The target is the catalytic subunit of molybdopterin synthase from Planctomycetota, an enzyme of molybdenum cofactor biosynthesis.

Target sequence: MNGSAPDSEPSRPQDRIDVAIEPGGLVPSDPATFQREEEAIGGECVFRGRTRPELHPEHGALLALDYESHPTLALQSLRTIATDVVTTFGLTALSIRHASGPVAIGETSVEIVAIAGHRDAAFGGCREAIDRLKRETPIWKRERWTETTTWSDAATPIESPGHEHGENP

The binder is a nanobody, numbered sequentially along its chain, and starts as: QVQLVESGGGLVQAGGSLRLSCAASGSTFSTYSSGWYRQAPGKERELVAAITAIDGSTYYADSVKGRFTISRDNAKNTVYLQMNSLKPEDTAVYYCAAGGGAFGSSYWGQGTQVTVSS

The predicted pose of the binder on its target:
């Protein structure tokens, strides 16, 4: 603000949509980004999907989930979802960030922040965004495991159970 | 439990055509984004074509644009890849994928071989 009252007020986004595809595990959003909308905020819902440790009898320990997509098409899908959800639930803001490539144990693969005047809209919008994301986006994951990925230690994927073709069941 | 089964691969002369099919069992394709990947020997798996659940928007890799067409038939629960004007460099195992997102299940077929001879 430059001191002139009518022409120097910073714009406050009322229907703010942010979508992104980012390489690797996500760094959590800066909480200050959303606190600037305190006048409009009664509810804020944050969802973070993280890669959990898992043990498989044959594959060993899970190391990472590897997310494949075409960034342009994935981003278009996320933007369409975000626009529909903001409209349907009357959200003040909605942020959807999704990882690409390998996401290790404990790292975040998706973050959704839904901001609304009241908590019911924030919860509803956040839930709807993740539900649609998991069905409708062209983002696909593969699992990387210790025993199967000791593939590189074996030097040859001769009788690979489709490992050279990318997927373990 | 969802299984994806590819079919329609085979040997074809350069300039020919094939149509790959990916049929789902145990669930429906109608709400899932789908894609076709291929992997040639010694190369990384690459996305060839995709179709979104939301509005049917499509993507094609530059190497196949104008020659390949992805489509979906929700009544048959099947996604197709029509491959025209095939070239030897299209030789690969082709994989169907479905699902999406961090918490969605991702389903992959076992692949179908396409071999294009000169």
């Amino acid at each position: 603000m430059n001191g002139s009252a009518p022409d120097s007020e910073p714009s406050r986004p009322q229907d703010r949509i942010d979508v992104a595809i980012e390489p690797g595990g996500l760094v959590p959003s800066d909480p200050a980004t959303f606190q600037r909308e305190e006048e409009a905020i009664g509810g804020e819902c944050v969802f973070r999907g993280r890669t959990r440790p898992e043990l498989h009898p044959e594959h060993g320990a899970l190391l990472a989930l590897d997310y494949e997509s075409h960034p342009t098409l994935a981003l278009q899908s996320l933007r369409t979802i975000a626009t529909d959800v903001v409209t349907t639930f009357g959200l003040t803001a909605l942020s959807i960030r999704h990882a690409s490539g390998p996401v290790a144990i404990g790292e975040t693969s998706v973050e959704i922040v839904a901001i609304a005047g009241h908590r019911d809209a924030a919860f509803g919008g956040c839930r709807e965004a993740i539900d649609r994301l998991k069905r409708e986006t062209p983002i696909w994951k593969r699992e990387r495991w210790t025993e199967t990925t000791t593939w590189s230690d074996a030097a040859t994927p001769i009788e690979s159970p489709g490992h050279e073709h990318g997927e373990n069941p | 439990q969802v299984q994806l089964v590819e079919s329609g691969g085979g040997l074809v002369q350069a300039g020919g055509s094939l149509r790959l099919s990916c049929a789902a069992s145990g669930s429906t394709f109608s709400t899932y984004s789908s894609g076709w990947y291929r992997q040639a020997p010694g190369k990384e798996r690459e996305l060839v074509a995709a179709i979104t659940a939301i509005d049917g928007s499509t993507y094609y890799a530059d190497s196949v644009k104008g020659r390949f067409t992805i489509s979906r038939d929700n009544a048959k629960n099947t996604v197709y890849l029509q491959m025209n004007s095939l070239k030897p460099e299209d030789t690969a195992v082709y994989y169907c994928a479905a699902g999406g997102g961090a918490f969605g299940s991702s389903y992959w077929g076992q692949g179908t071989q396409v071999t294009v001879s000169s």

The site spans helices, strands and loops. The binder's CDR3 loop reaches the target's Phe47 and His98 and forms backbone hydrogen bonds along Lys134 to Lys141. CDR1 meets target Arg135, CDR2 covers target Leu73, and the framework rests against target Trp140. Every structure here, and every gain, loss or tie, is computed rather than measured. Each variant is compared with the reference, the best design so far.

What happens on mutating serine 106 to glutamine? This CDR3 serine lies against the target's Trp140 and Lys141, hydrogen bonding to the latter's backbone.

Result: The variant is a far better predicted binder and becomes the reference. Glutamine keeps those contacts and adds hydrogen bonds to the target backbone at Ser152 and, through its own backbone, Ala154. Its longer polar side chain probably helps bridge two target segments.

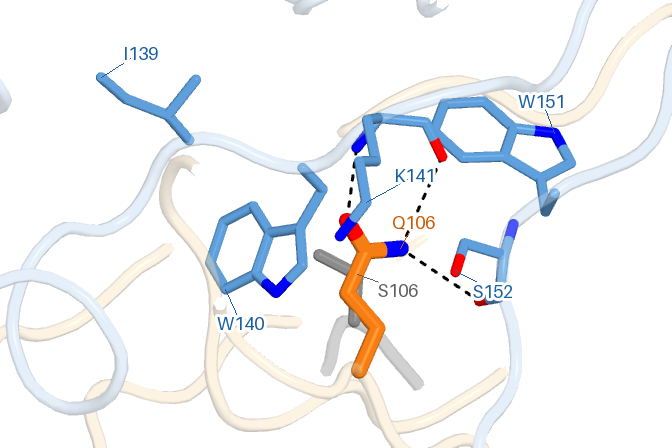
Serine 106 (gray) to glutamine (orange), with target residues including Trp140, Lys141 and Ser152 in blue. Only one of the repeated predictions is pictured each time, with dashes for its possible hydrogen bonds; some don't hold up in repeat predictions, and the text doesn't count them.

In CDR2, threonine 52 touches the target's Leu73 and Pro138. How does mutating it to isoleucine turn out?

Result: This is a far poorer predicted binder. Isoleucine keeps target Leu73 but trades Pro138 for Ser77, and binder Ser33 also loses Pro138. The extra bulk may unseat both loops.

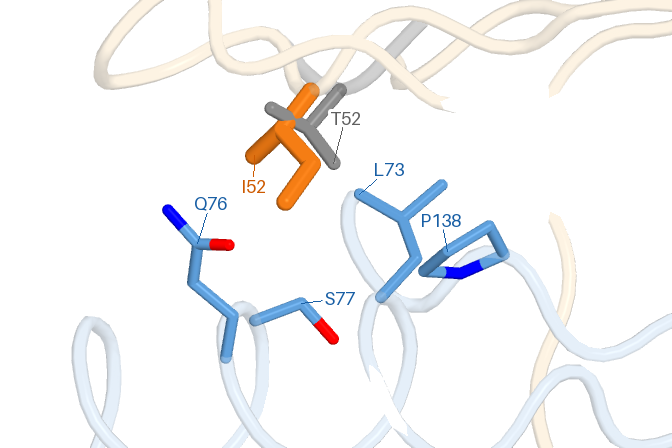
Threonine 52 to isoleucine, with target Leu73, Ser77 and Pro138.

What about alanine 53 to proline in CDR2, with serine 105 to aspartate in CDR3? The alanine has no consistent contact, and the serine grazes target Lys134 and Ala154.

Result: The pair gives a better predicted binder, and both mutations join the reference. Pro53 rests on target Glu136 and Asp105 on target Ala154, though binder Thr31 loses target Arg135. Either mutation could be responsible.

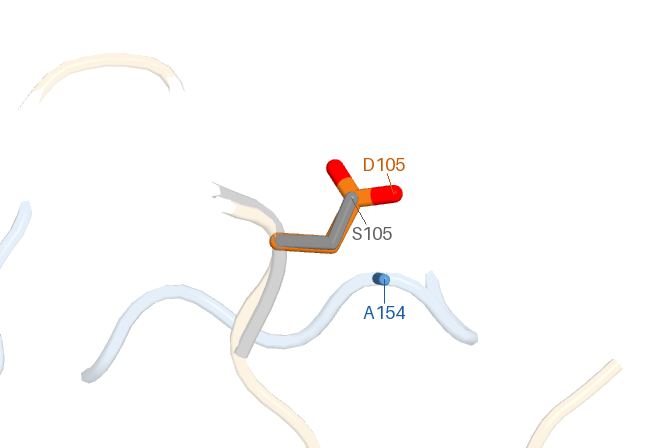
Serine 105 to aspartate, with target Ala154.

How does serine 34 to valine fare, at a CDR1 position that only brushes target Trp140?

Result: Predicted binding is about the same, so the reference stands. Valine is just as marginal a contact, which probably explains the tie.

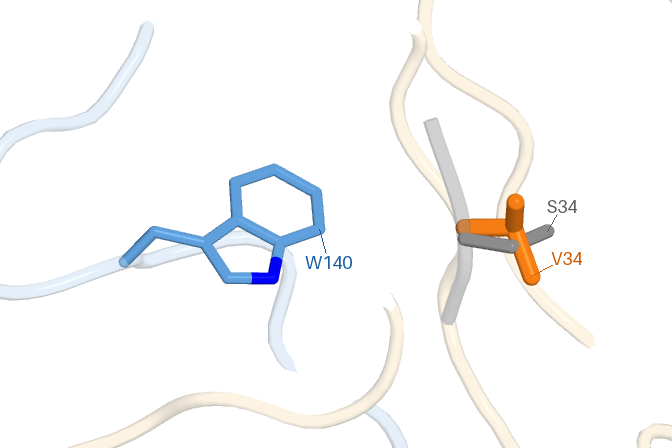
Serine 34 to valine, with target Trp140.

What if serine 34 to valine, near target Trp140, comes with serine 57 to aspartate? The latter serine, in CDR2, hydrogen bonds to target Gln76.

Result: The variant is a comparable predicted binder and is not kept. Asp57 gives up the bond and merely skims target Leu73 and Gln76, suggesting that the bond contributes little.

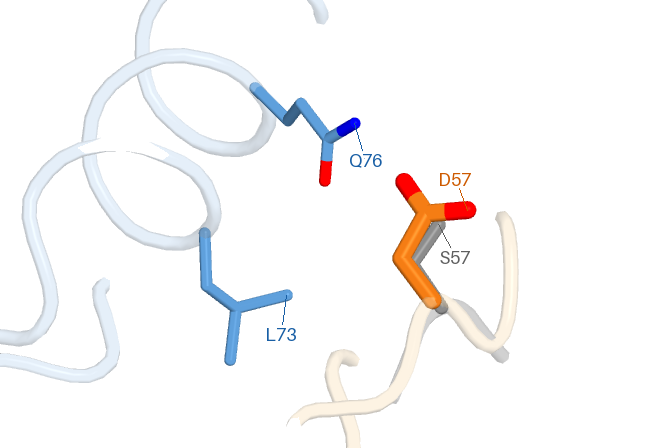
Serine 57 to aspartate, with target Leu73 and Gln76.

CDR1's tyrosine 32 leans on target Arg135, while CDR2's threonine 58 hardly reaches target Leu73. What follows from tyrosine 32 to tryptophan plus threonine 58 to valine?

Result: Predicted binding is essentially unchanged, and the reference stays. Both new residues repeat the old contacts, so either aromatic ring seems to suit the arginine.

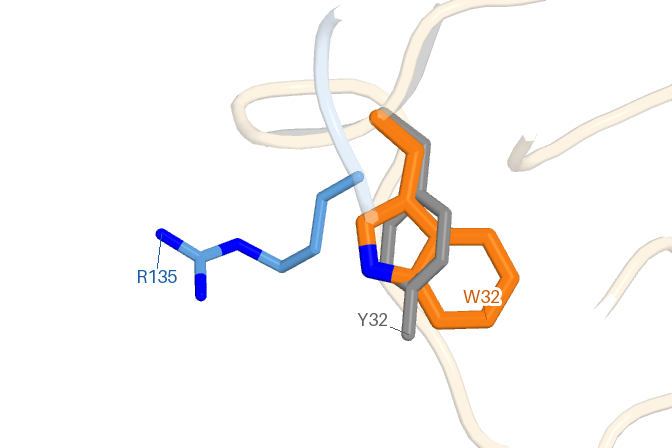
Tyrosine 32 to tryptophan, with target Arg135.

What does alanine 102 to glycine do? This CDR3 alanine nestles among the target's Tyr67, His98, Ser109 and Val110, its backbone hydrogen bonding to His98.

Result: It makes a similar predicted binder and is not adopted. Glycine loses the packing but keeps the bond and adds another to target Tyr67. New backbone bonds here and nearby may offset the missing methyl group.

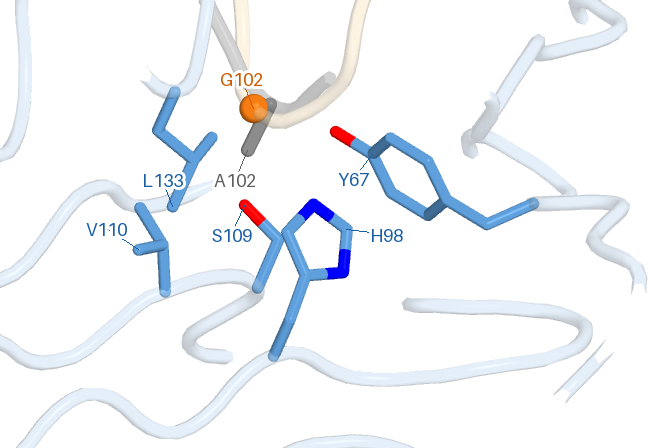
Alanine 102 to glycine, with target Tyr67, His98, Ser109 and Val110.

How does CDR3 respond to alanine 98 to leucine with glutamine 106 to glycine? The alanine grazes target Trp140, while the glutamine engages target Trp140, Lys141, Ser152 and Ala154.

Result: A far poorer predicted binder emerges. Leucine gains nothing, and glycine has no lasting contact. Losing the glutamine's packing and hydrogen bonds is the likely cause, although the leucine may share the blame.

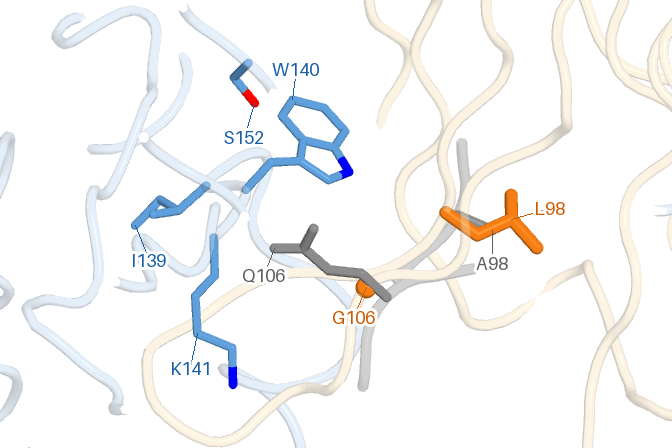
Glutamine 106 to glycine and alanine 98 to leucine, with target Trp140, Lys141 and Ser152.

And glycine 101 to asparagine with glycine 104 to methionine? Both CDR3 glycines hydrogen bond through their backbones, the first to target Thr137 and Ile139, the second to target Lys141.

Result: The variant is a much poorer predicted binder. Asn101 adds contacts with target Leu133 and Lys134, and Met104 with target Lys134 and Arg135, but binder Ala102, Phe103 and Gln106 each lose some packing. One or both side chains may distort the loop.

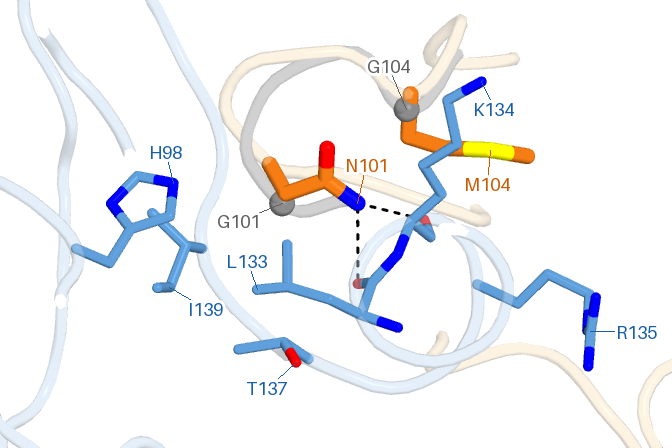
Glycine 101 to asparagine and glycine 104 to methionine, with target Leu133, Lys134, Arg135 and Ile139.

What does serine 57 to aspartate do alone, given the serine's hydrogen bond to target Gln76?

Result: Predicted binding stays level, and the reference is retained. The bond disappears again, so it appears dispensable even without the valine at binder position 34.

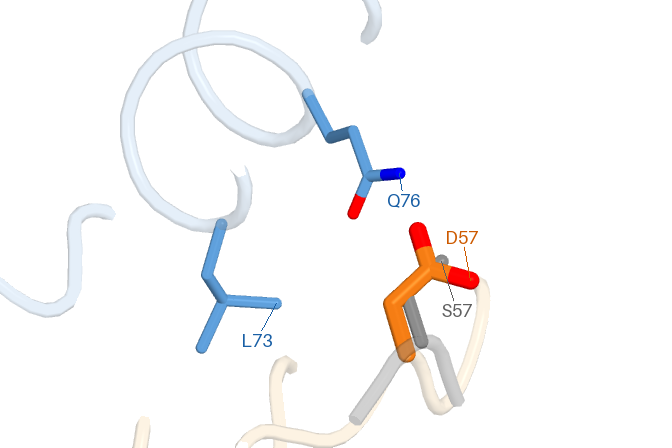
Serine 57 to aspartate, beside target Leu73 and Gln76.

Glycine 100 in CDR3 lightly touches the target's Leu133 to Arg135, Thr137, Ile139 and Trp140. What comes of mutating it to aspartate?

Result: This yields a far poorer predicted binder. Aspartate packs and hydrogen bonds with target Lys134 and Arg135, but bonds from binder Gly101 to target Thr137 and binder Tyr37 to target Glu68 vanish. Accommodating a side chain may shift the nanobody.

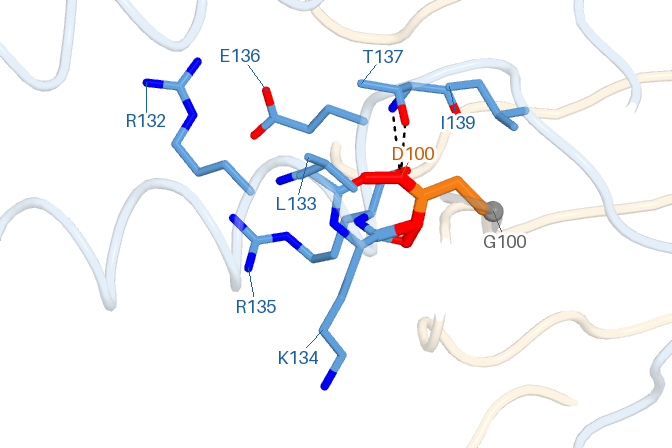
Glycine 100 to aspartate, with target Lys134, Arg135 and Thr137.

What about alanine 97 to tyrosine with phenylalanine 103 to tryptophan, both in CDR3? The alanine contacts target Trp140, and the phenylalanine sits against target Phe47, Gly49, Arg50 and Lys134.

Result: Together they make a much poorer predicted binder. The new rings keep those partners except Arg50, while binder Ser33 and Tyr37 lose hydrogen bonds to the target. Crowding is plausible, but cannot be pinned on either mutation.

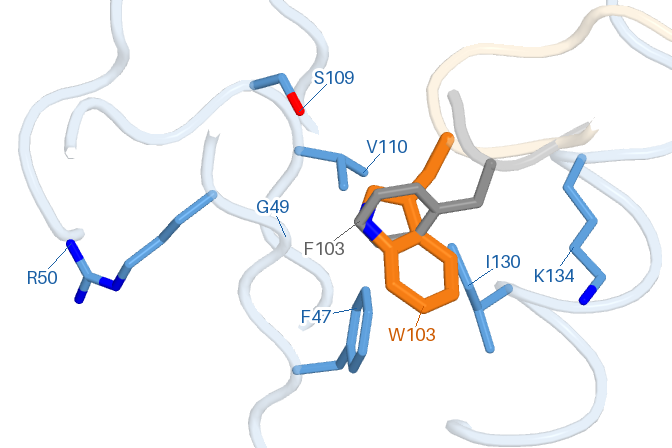
Phenylalanine 103 to tryptophan, with target Phe47, Gly49, Arg50 and Lys134.

How do tyrosine 59 to phenylalanine and tyrosine 107 to arginine fare together? The first, in CDR2, touches target His70 and Leu73 and hydrogen bonds to the histidine. The second, in CDR3, touches target Ala154.

Result: The variant is a far poorer predicted binder. Lacking the hydroxyl, Phe59 loses the bond, and it also leaves target Leu73. Arg107 contacts target Ala154 and Ala155. The CDR2 losses may matter, but so may the new charge.

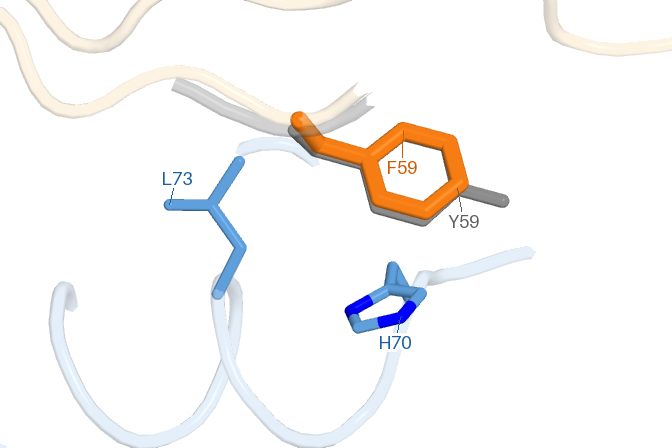
Tyrosine 59 to phenylalanine, with target His70 and Leu73.

What happens with glycine 100 to tyrosine, where the glycine skims the target between Leu133 and Trp140?

Result: It too is a far poorer predicted binder. Tyrosine hydrogen bonds to target His98 and lies against Leu133, Lys134 and Ile139, while binder Leu47 and Tyr59 lose interactions with target His70. As with aspartate, local gains seem to cost fit elsewhere.

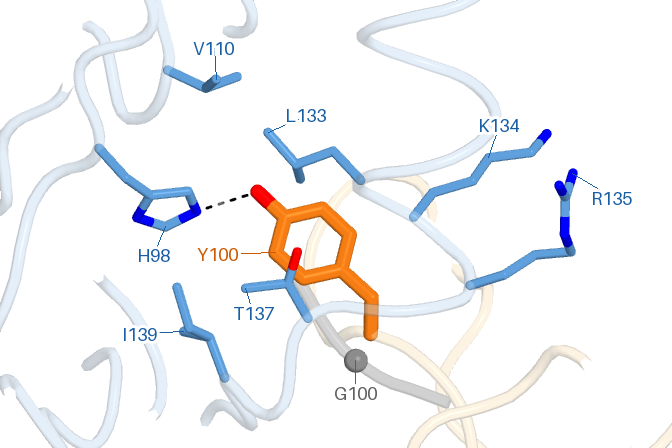
Glycine 100 to tyrosine, with target His98, Leu133, Lys134 and Ile139.

Proline 53 in CDR2 rests on target Glu136. What is the effect of mutating it to glycine?

Result: The variant is a poorer predicted binder. Glycine loses that contact, although binder Ile54 picks up target Glu136 and Thr80. Proline's packing or its rigidity probably helps here.

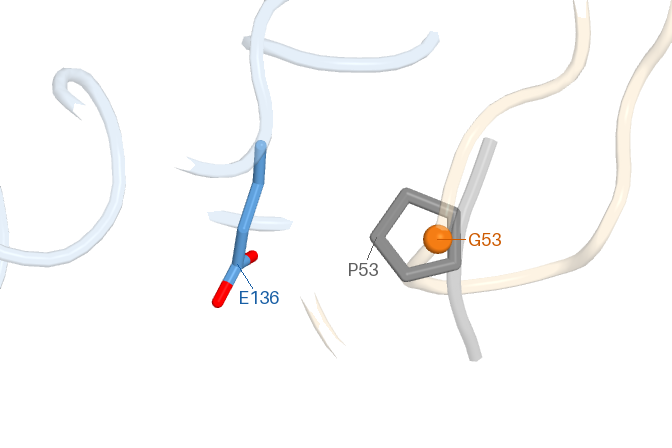
Proline 53 to glycine, with target Glu136.

The best design carries serine 106 to glutamine, alanine 53 to proline and serine 105 to aspartate. It is a far better predicted binder than the start, with a confidently modelled interface.

Final sequence: QVQLVESGGGLVQAGGSLRLSCAASGSTFSTYSSGWYRQAPGKERELVAAITPIDGSTYYADSVKGRFTISRDNAKNTVYLQMNSLKPEDTAVYYCAAGGGAFGDQYWGQGTQVTVSS

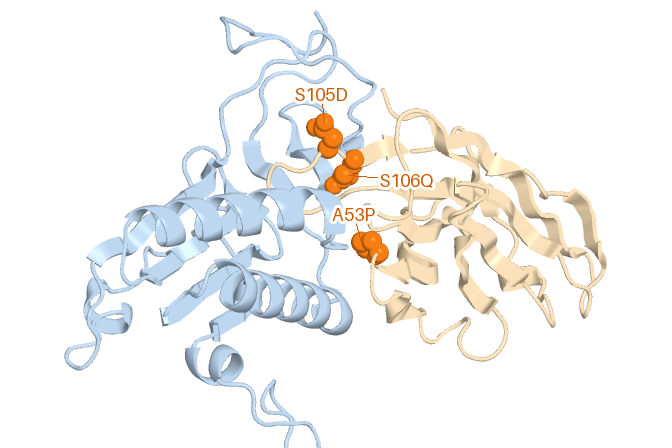
The whole final complex, with the target pale blue, the binder pale orange and the mutated side chains as orange spheres.

Against this target, the predictions favor a CDR3 that lies close along the target backbone. The clearest preferences in the binder are glutamine at 106, long and polar enough to reach target Ser152, and glycine at 100. In CDR2 they favor threonine over isoleucine at 52 and proline over glycine at 53. Paired mutations suggest, less firmly, keeping glycines at 101 and 104, alanine at 97, phenylalanine at 103 and tyrosines at 59 and 107. Aspartate at 105 has no separately established benefit, and positions 32, 34, 57, 58 and 102 tolerate the mutations tried. The main thing to avoid is added bulk where the loops already lie close to the target, since new contacts there can accompany weaker predicted binding.